Student: The target is a PRC-barrel domain protein from Caldalkalibacillus.

Target sequence: MRRACDVIGSVVMNITSGENLGRVADLVFDREGRLQGLVLEKQSWFGKPPFLPVSHIRSIGEDLVTVAQPLPETPSTLHDKWFLFQQGQPSMLGTPVVTANGKQLGVLEDVYFDEQLGTIVGYELSDGFFSDMLEGRHMIRQPAKFLFGKDAFVVQMSPDDMSQQ

Starting binder: GLTEAEFDRRFDARSERVERALMAGLAEELKDRKSPAEQERTQARFRRNLRDQLRHKKKRLANRLFYQ

The predicted pose of the binder on its target:
């Protein structure tokens, strides 16, 4: 289990060459919470940030990401139903999280995902005012079904999976 | 809570364990797949880049914990 915020800034290492291929700038999920890949920091101010598809990832460790191949060619565009964790329009980070019946649970501060299955398994939320400066965050753990809404992320929650039970 | 000196000690000890574990895994991955010279070059490059990453992570975490 990994936090998205902890993967951001990790280096990507090619184990067959020992080379540093760049740092993770963002994560990309589909609307059902499945990891599609990683966006890497640009090497120059020109061009597109490199994209590392999930199929090319050997491991997402606590300290680094590993691959066994050179980075593939960066696609001209990403899938239009994919979401960037922090730098999208809309981004997942900072978006209201609601239940299927419209109850707002909070504002998304982080996601936890299974790095082997590539699926979101938990959410870290705040109330959206003063953030975590005045109140603690709470985590919701669930078998996630993650659905895109226009202005919110819709999750299907068991009542028993609510944080701070 | 946690002082910067205690953070440094804990992070450095952790970094040594992480490096040991990752280098052992790398050696097994390269075994019988590359010549001894290629293994040594790859391991040296990987170790340097791993140490750079751990140093960068340490600095980022320290800034978040102590200089926010």

Every structure and outcome here is computed, with nothing measured.

Does L30I+T42E+L50F strengthen predicted binding?

Tutor: No, it gets far weaker. In the starting binder's helices, T42 rests on target S17, L30 grazes I15, and L50 grazes M13 and L64. The variant has no reliable placement, and no single substitution can be blamed.

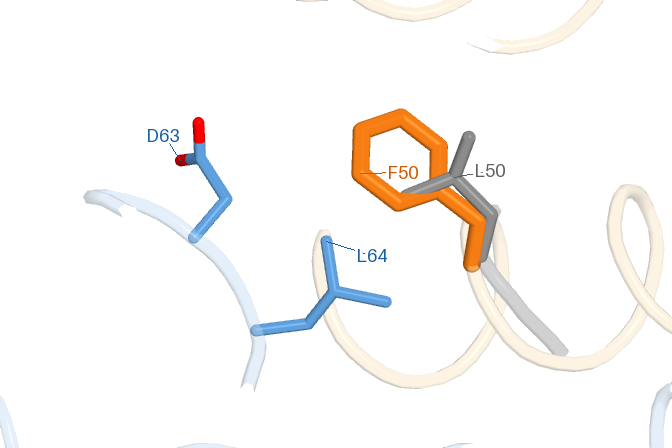
L50F overlaid on the earlier pose near D63 and L64, with the old side chain gray, the new one orange and target residues blue. These views use one predicted model apiece and draw its polar contacts as dashes; the text goes by what most predictions agree on, which may be fewer bonds.

Student: How should N49W rank against the starting design?

Tutor: Far below it in predicted binding. N49, in the second helix, lies against target M13 and N20 and hydrogen-bonds to the G18 backbone. Tryptophan leaves the pose uncertain, probably because it is too bulky for that spot.

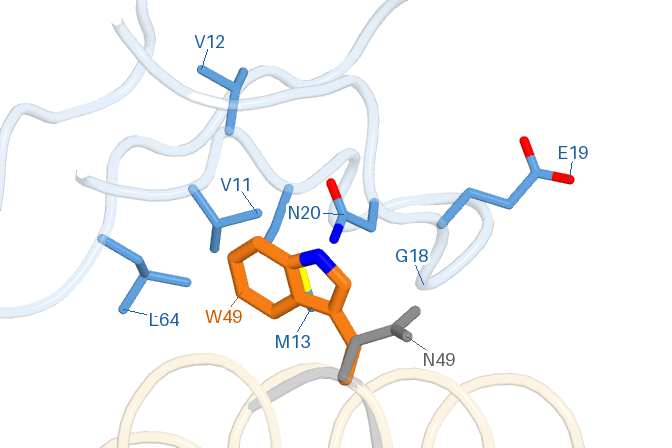
N49W overlaid on the earlier pose near target M13, G18 and N20.

Student: I'm curious whether R60K holds the target more firmly.

Tutor: No, less firmly, by prediction. R60 hydrogen-bonds to the backbone of target I8, while lysine finds no lasting partner. The charge is unchanged, so arginine's reach and branched tip seem to matter.

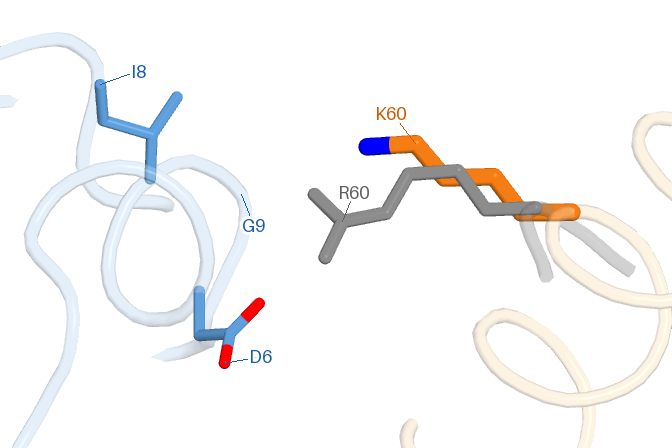
R60K near target D6, I8 and G9.

Student: Does F46Y strengthen binding?

Tutor: No, predicted binding gets much weaker. F46 sits on target M13, G18 and L64, a largely nonpolar patch. Tyrosine yields no dependable pose, perhaps because its hydroxyl lacks room or a polar partner.

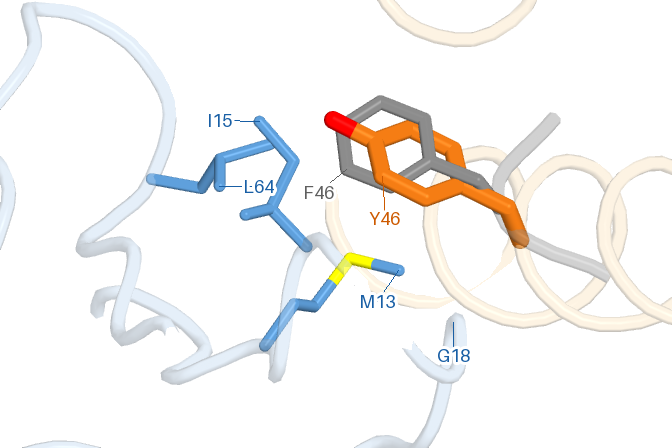
F46Y near target M13, G18 and L64.

Student: Where does R14Q rank?

Tutor: Far below the starting design in the predictions. R14, in the first helix, forms salt bridges with E62 and D63 in a target loop. Neutral glutamine cannot, which may explain why the binder no longer docks convincingly.

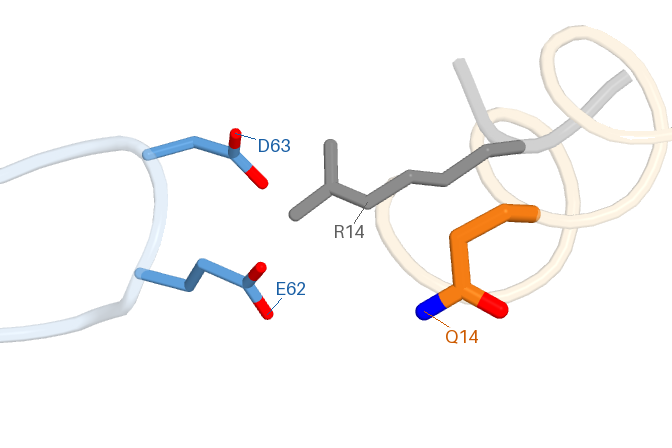
R14Q near target E62 and D63.

Student: Is the target held more firmly with H56D+K57D+R60H?

Tutor: No, far less firmly, as modelled, and the placement is uncertain. Originally H56 hydrogen-bonds to target R23, K57 pairs with D63 and bonds to the E62 backbone, and R60 reaches I8. Aspartate at 57 could repel the acidic loop, though its effect isn't isolated.

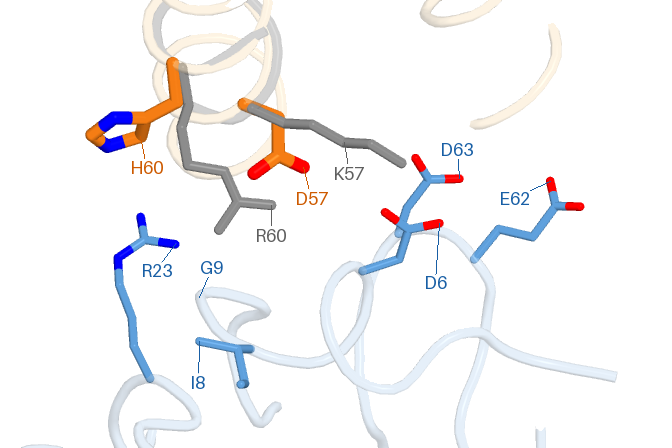
K57D and R60H overlaid on the earlier pose near target I8, E62 and D63.

Student: Does Q53Y improve binding?

Tutor: No, it is predicted to get far weaker. Q53 lies on target V11 and hydrogen-bonds to both R23 and the D63 backbone. Tyrosine gives no trustworthy pose, and probably cannot replace an amide that both donates and accepts bonds in that space.

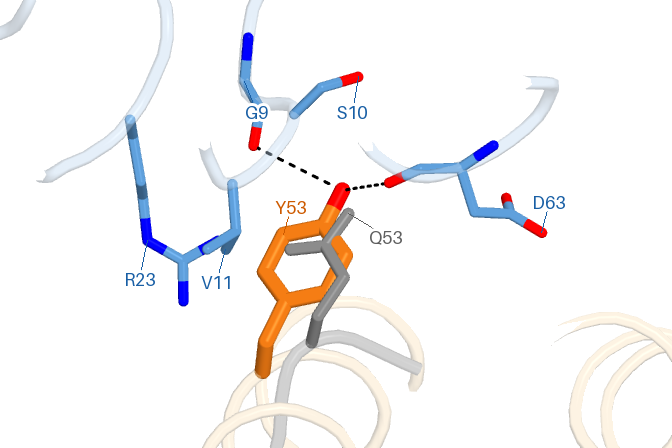
Q53Y near target V11, R23 and D63.

Student: How should L2I+G25E+T42I rank?

Tutor: Above the starting design in predicted binding, so it becomes the best design so far. Position 2 has no stable contact either way. E25 adds a salt bridge to target R58 where glycine offered nothing, and I42 covers T16 as well as threonine's partner S17. Binder L30 also gains T16, while K34 loses its bond to that residue's backbone, F46 loses L64 and N49 loses N20. Either E25 or I42 could explain the gain.

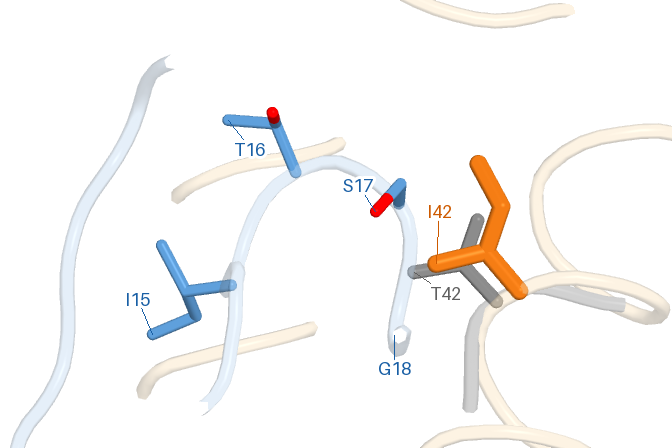
T42I near target T16 and S17.

Student: I wonder whether Q53Y on this new design gives a firmer hold.

Tutor: No, the predicted hold is looser. The binder adopts a different pose, with Y53 against target F129 and M133 instead of glutamine's partners V11, R23 and D63. Again, the original site appears to suit the smaller amide.

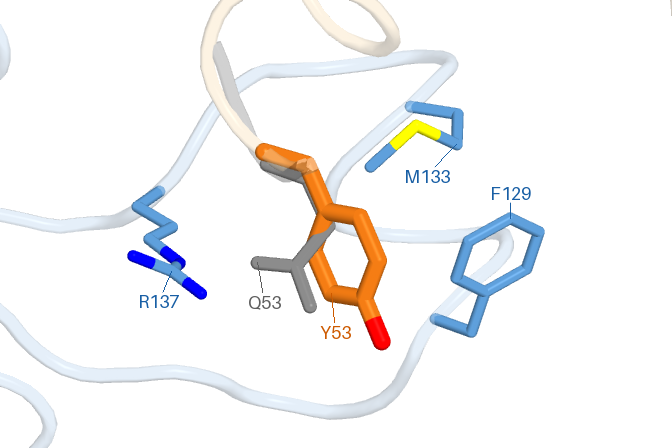
Q53Y near target F129, M133 and R137, with the old binder overlaid on the new pose.

Student: Does E29F strengthen binding?

Tutor: Yes, predicted binding strengthens, and we keep it. E29, in the first helix, touches target I15 and pairs with R58. Phenylalanine gives up that salt bridge but lies across I15, T16 and R58, although binder L30 loses T16 and F46 loses I15. With E25 already available to pair with R58, covering nonpolar surface may be worth more than a second charge.

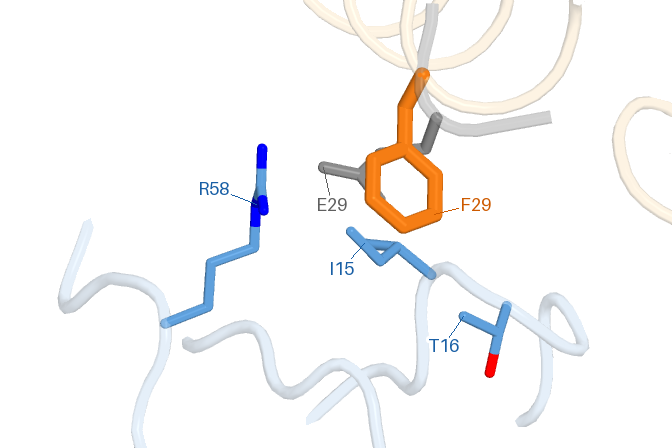
E29F near target I15, T16 and R58.

Student: How does F46Y rank against the best design so far?

Tutor: Far below it in predicted binding. F46 still rests on target M13 and G18, and tyrosine again leaves the pose unresolved. The improvements elsewhere apparently don't make the hydroxyl tolerable.

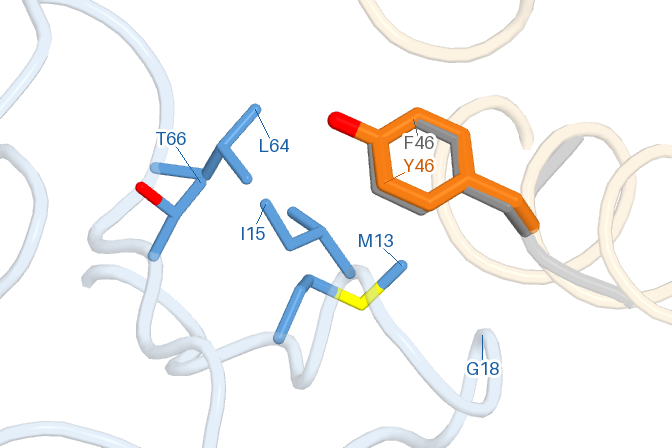
F46Y overlaid on the earlier pose near target M13, G18 and L64.

Student: Would R45Y+K57L+R60A bind more firmly?

Tutor: No, far less firmly in the prediction, with no reliable pose. R45 normally bonds to the target's S17 backbone and lies along G18 and E19, while K57 holds the acidic loop and R60 reaches I8. Losing all three positive side chains probably loosens much of the second helix, but their shares are unknown.

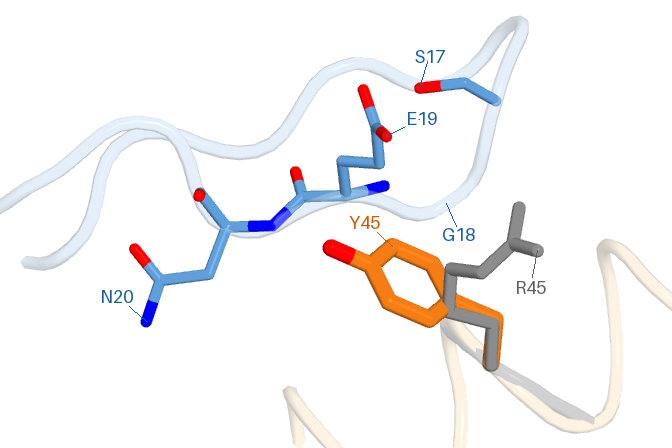
R45Y overlaid on the earlier pose near target S17, G18 and E19.

Student: Does I2L+F29E+I42T strengthen binding?

Tutor: No, predicted binding gets weaker. These reversions leave only G25E. Position 2 still has no steady partner, E29 regains the salt bridge to target R58, and both 29 and 42 lose T16. Binder F46 recovers I15, evidently without compensating. This fits the earlier gain from F29, but doesn't isolate I42.

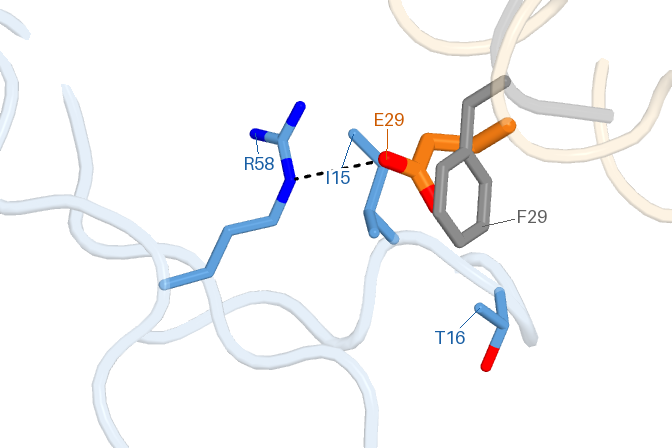
F29E near target I15, T16 and R58.

Student: How should L22Y rank?

Tutor: Above the best design so far in predicted binding, and it carries forward. L22, in the first helix, only brushes target L64, whereas tyrosine settles against it. Binder V18 now meets D63, and L50 meets L64. The larger ring seems to fill a gap and tighten the fit around that loop.

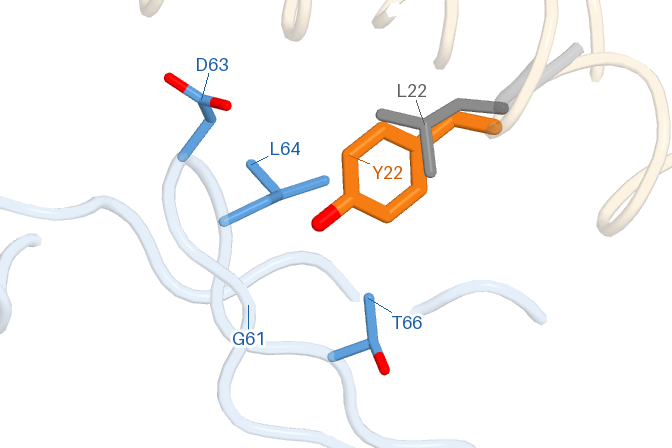
L22Y near target D63 and L64.

Student: I'm curious whether E25V+R45G+L50D tightens the hold.

Tutor: No, the predicted hold is far looser, and the placement is uncertain. The substitutions remove the side chains that pair with target R58, bond to S17 and cover L64. Glycine can also destabilize a helix, and aspartate is costly to bury against leucine, so any of them could contribute.

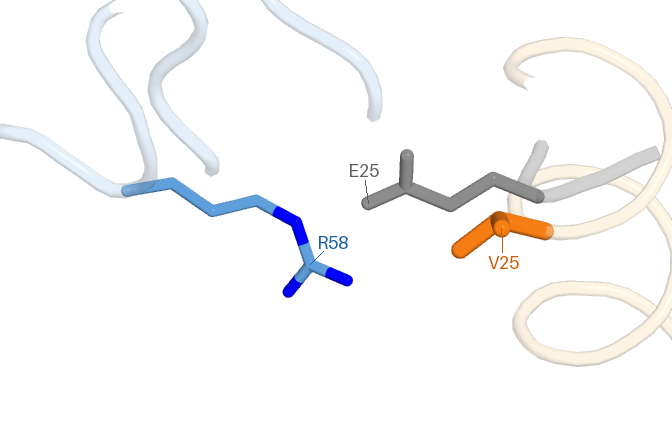
E25V overlaid on the earlier pose near target R58.

Student: Does R14Y strengthen binding?

Tutor: No, it is predicted to get much weaker. Tyrosine touches and hydrogen-bonds to target D63, but both of arginine's salt bridges disappear, as does binder K57's bond to the E62 backbone. Together with R14Q, this suggests that polarity cannot replace positive charge here.

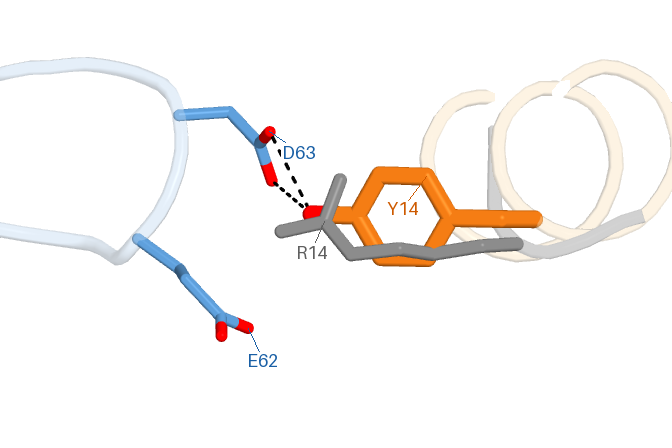
R14Y near target E62 and D63.

Student: Where does R45H+N49Y+H56W rank?

Tutor: Far below the best design so far in predicted binding, with no convincing pose. R45 and N49 normally bond to the target backbone at S17 and G18, and H56 bonds to R23. The new rings may disrupt these close fits. That echoes N49W, though this step cannot single out position 49.

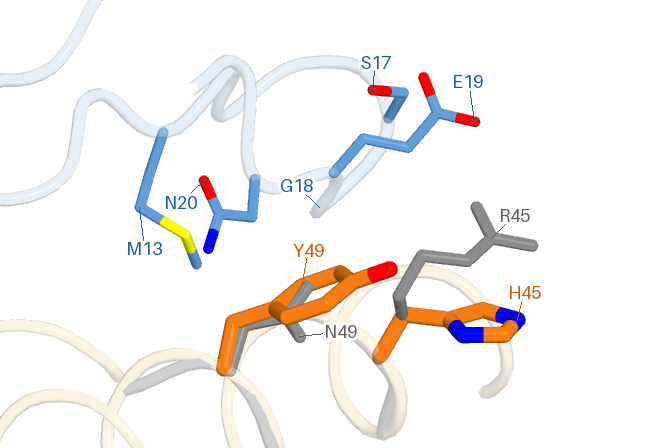
N49Y and R45H overlaid on the earlier pose near target S17, G18 and N20.

Student: Which design is best overall, and what does this target want?

Tutor: The best carries L2I+L22Y+G25E+E29F+T42I. Its predicted binding is far better than the starting design's, and its interface is modelled with confidence.

Final binder: GITEAEFDRRFDARSERVERAYMAELAEFLKDRKSPAEQERIQARFRRNLRDQLRHKKKRLANRLFYQ

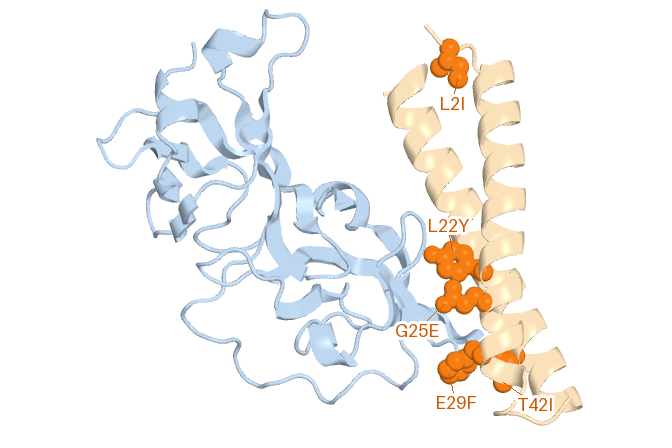
The final complex, with the target pale blue, the binder pale orange and side chains that differ from the start as orange spheres.

The predictions favor positive charge facing target E62 and D63, supplied by binder R14 and K57. They favor compact amides at 49 and 53, bonding to the target's G18 and D63 backbones and to R23. Arginine at 60 beats lysine, although its I8 contact doesn't appear in the final model. Binder R45, H56 and E25 add polar links to S17, R23 and R58, but none is tested alone.

For packing, the predictions favor phenylalanine at 46 over target M13, G18 and L64, tyrosine at 22 against L64, and phenylalanine at 29 on I15. Binder L26, I42 and L50 extend that cover. They argue against neutralizing position 14, adding a hydroxyl at 46, or placing large rings at 49 and 53.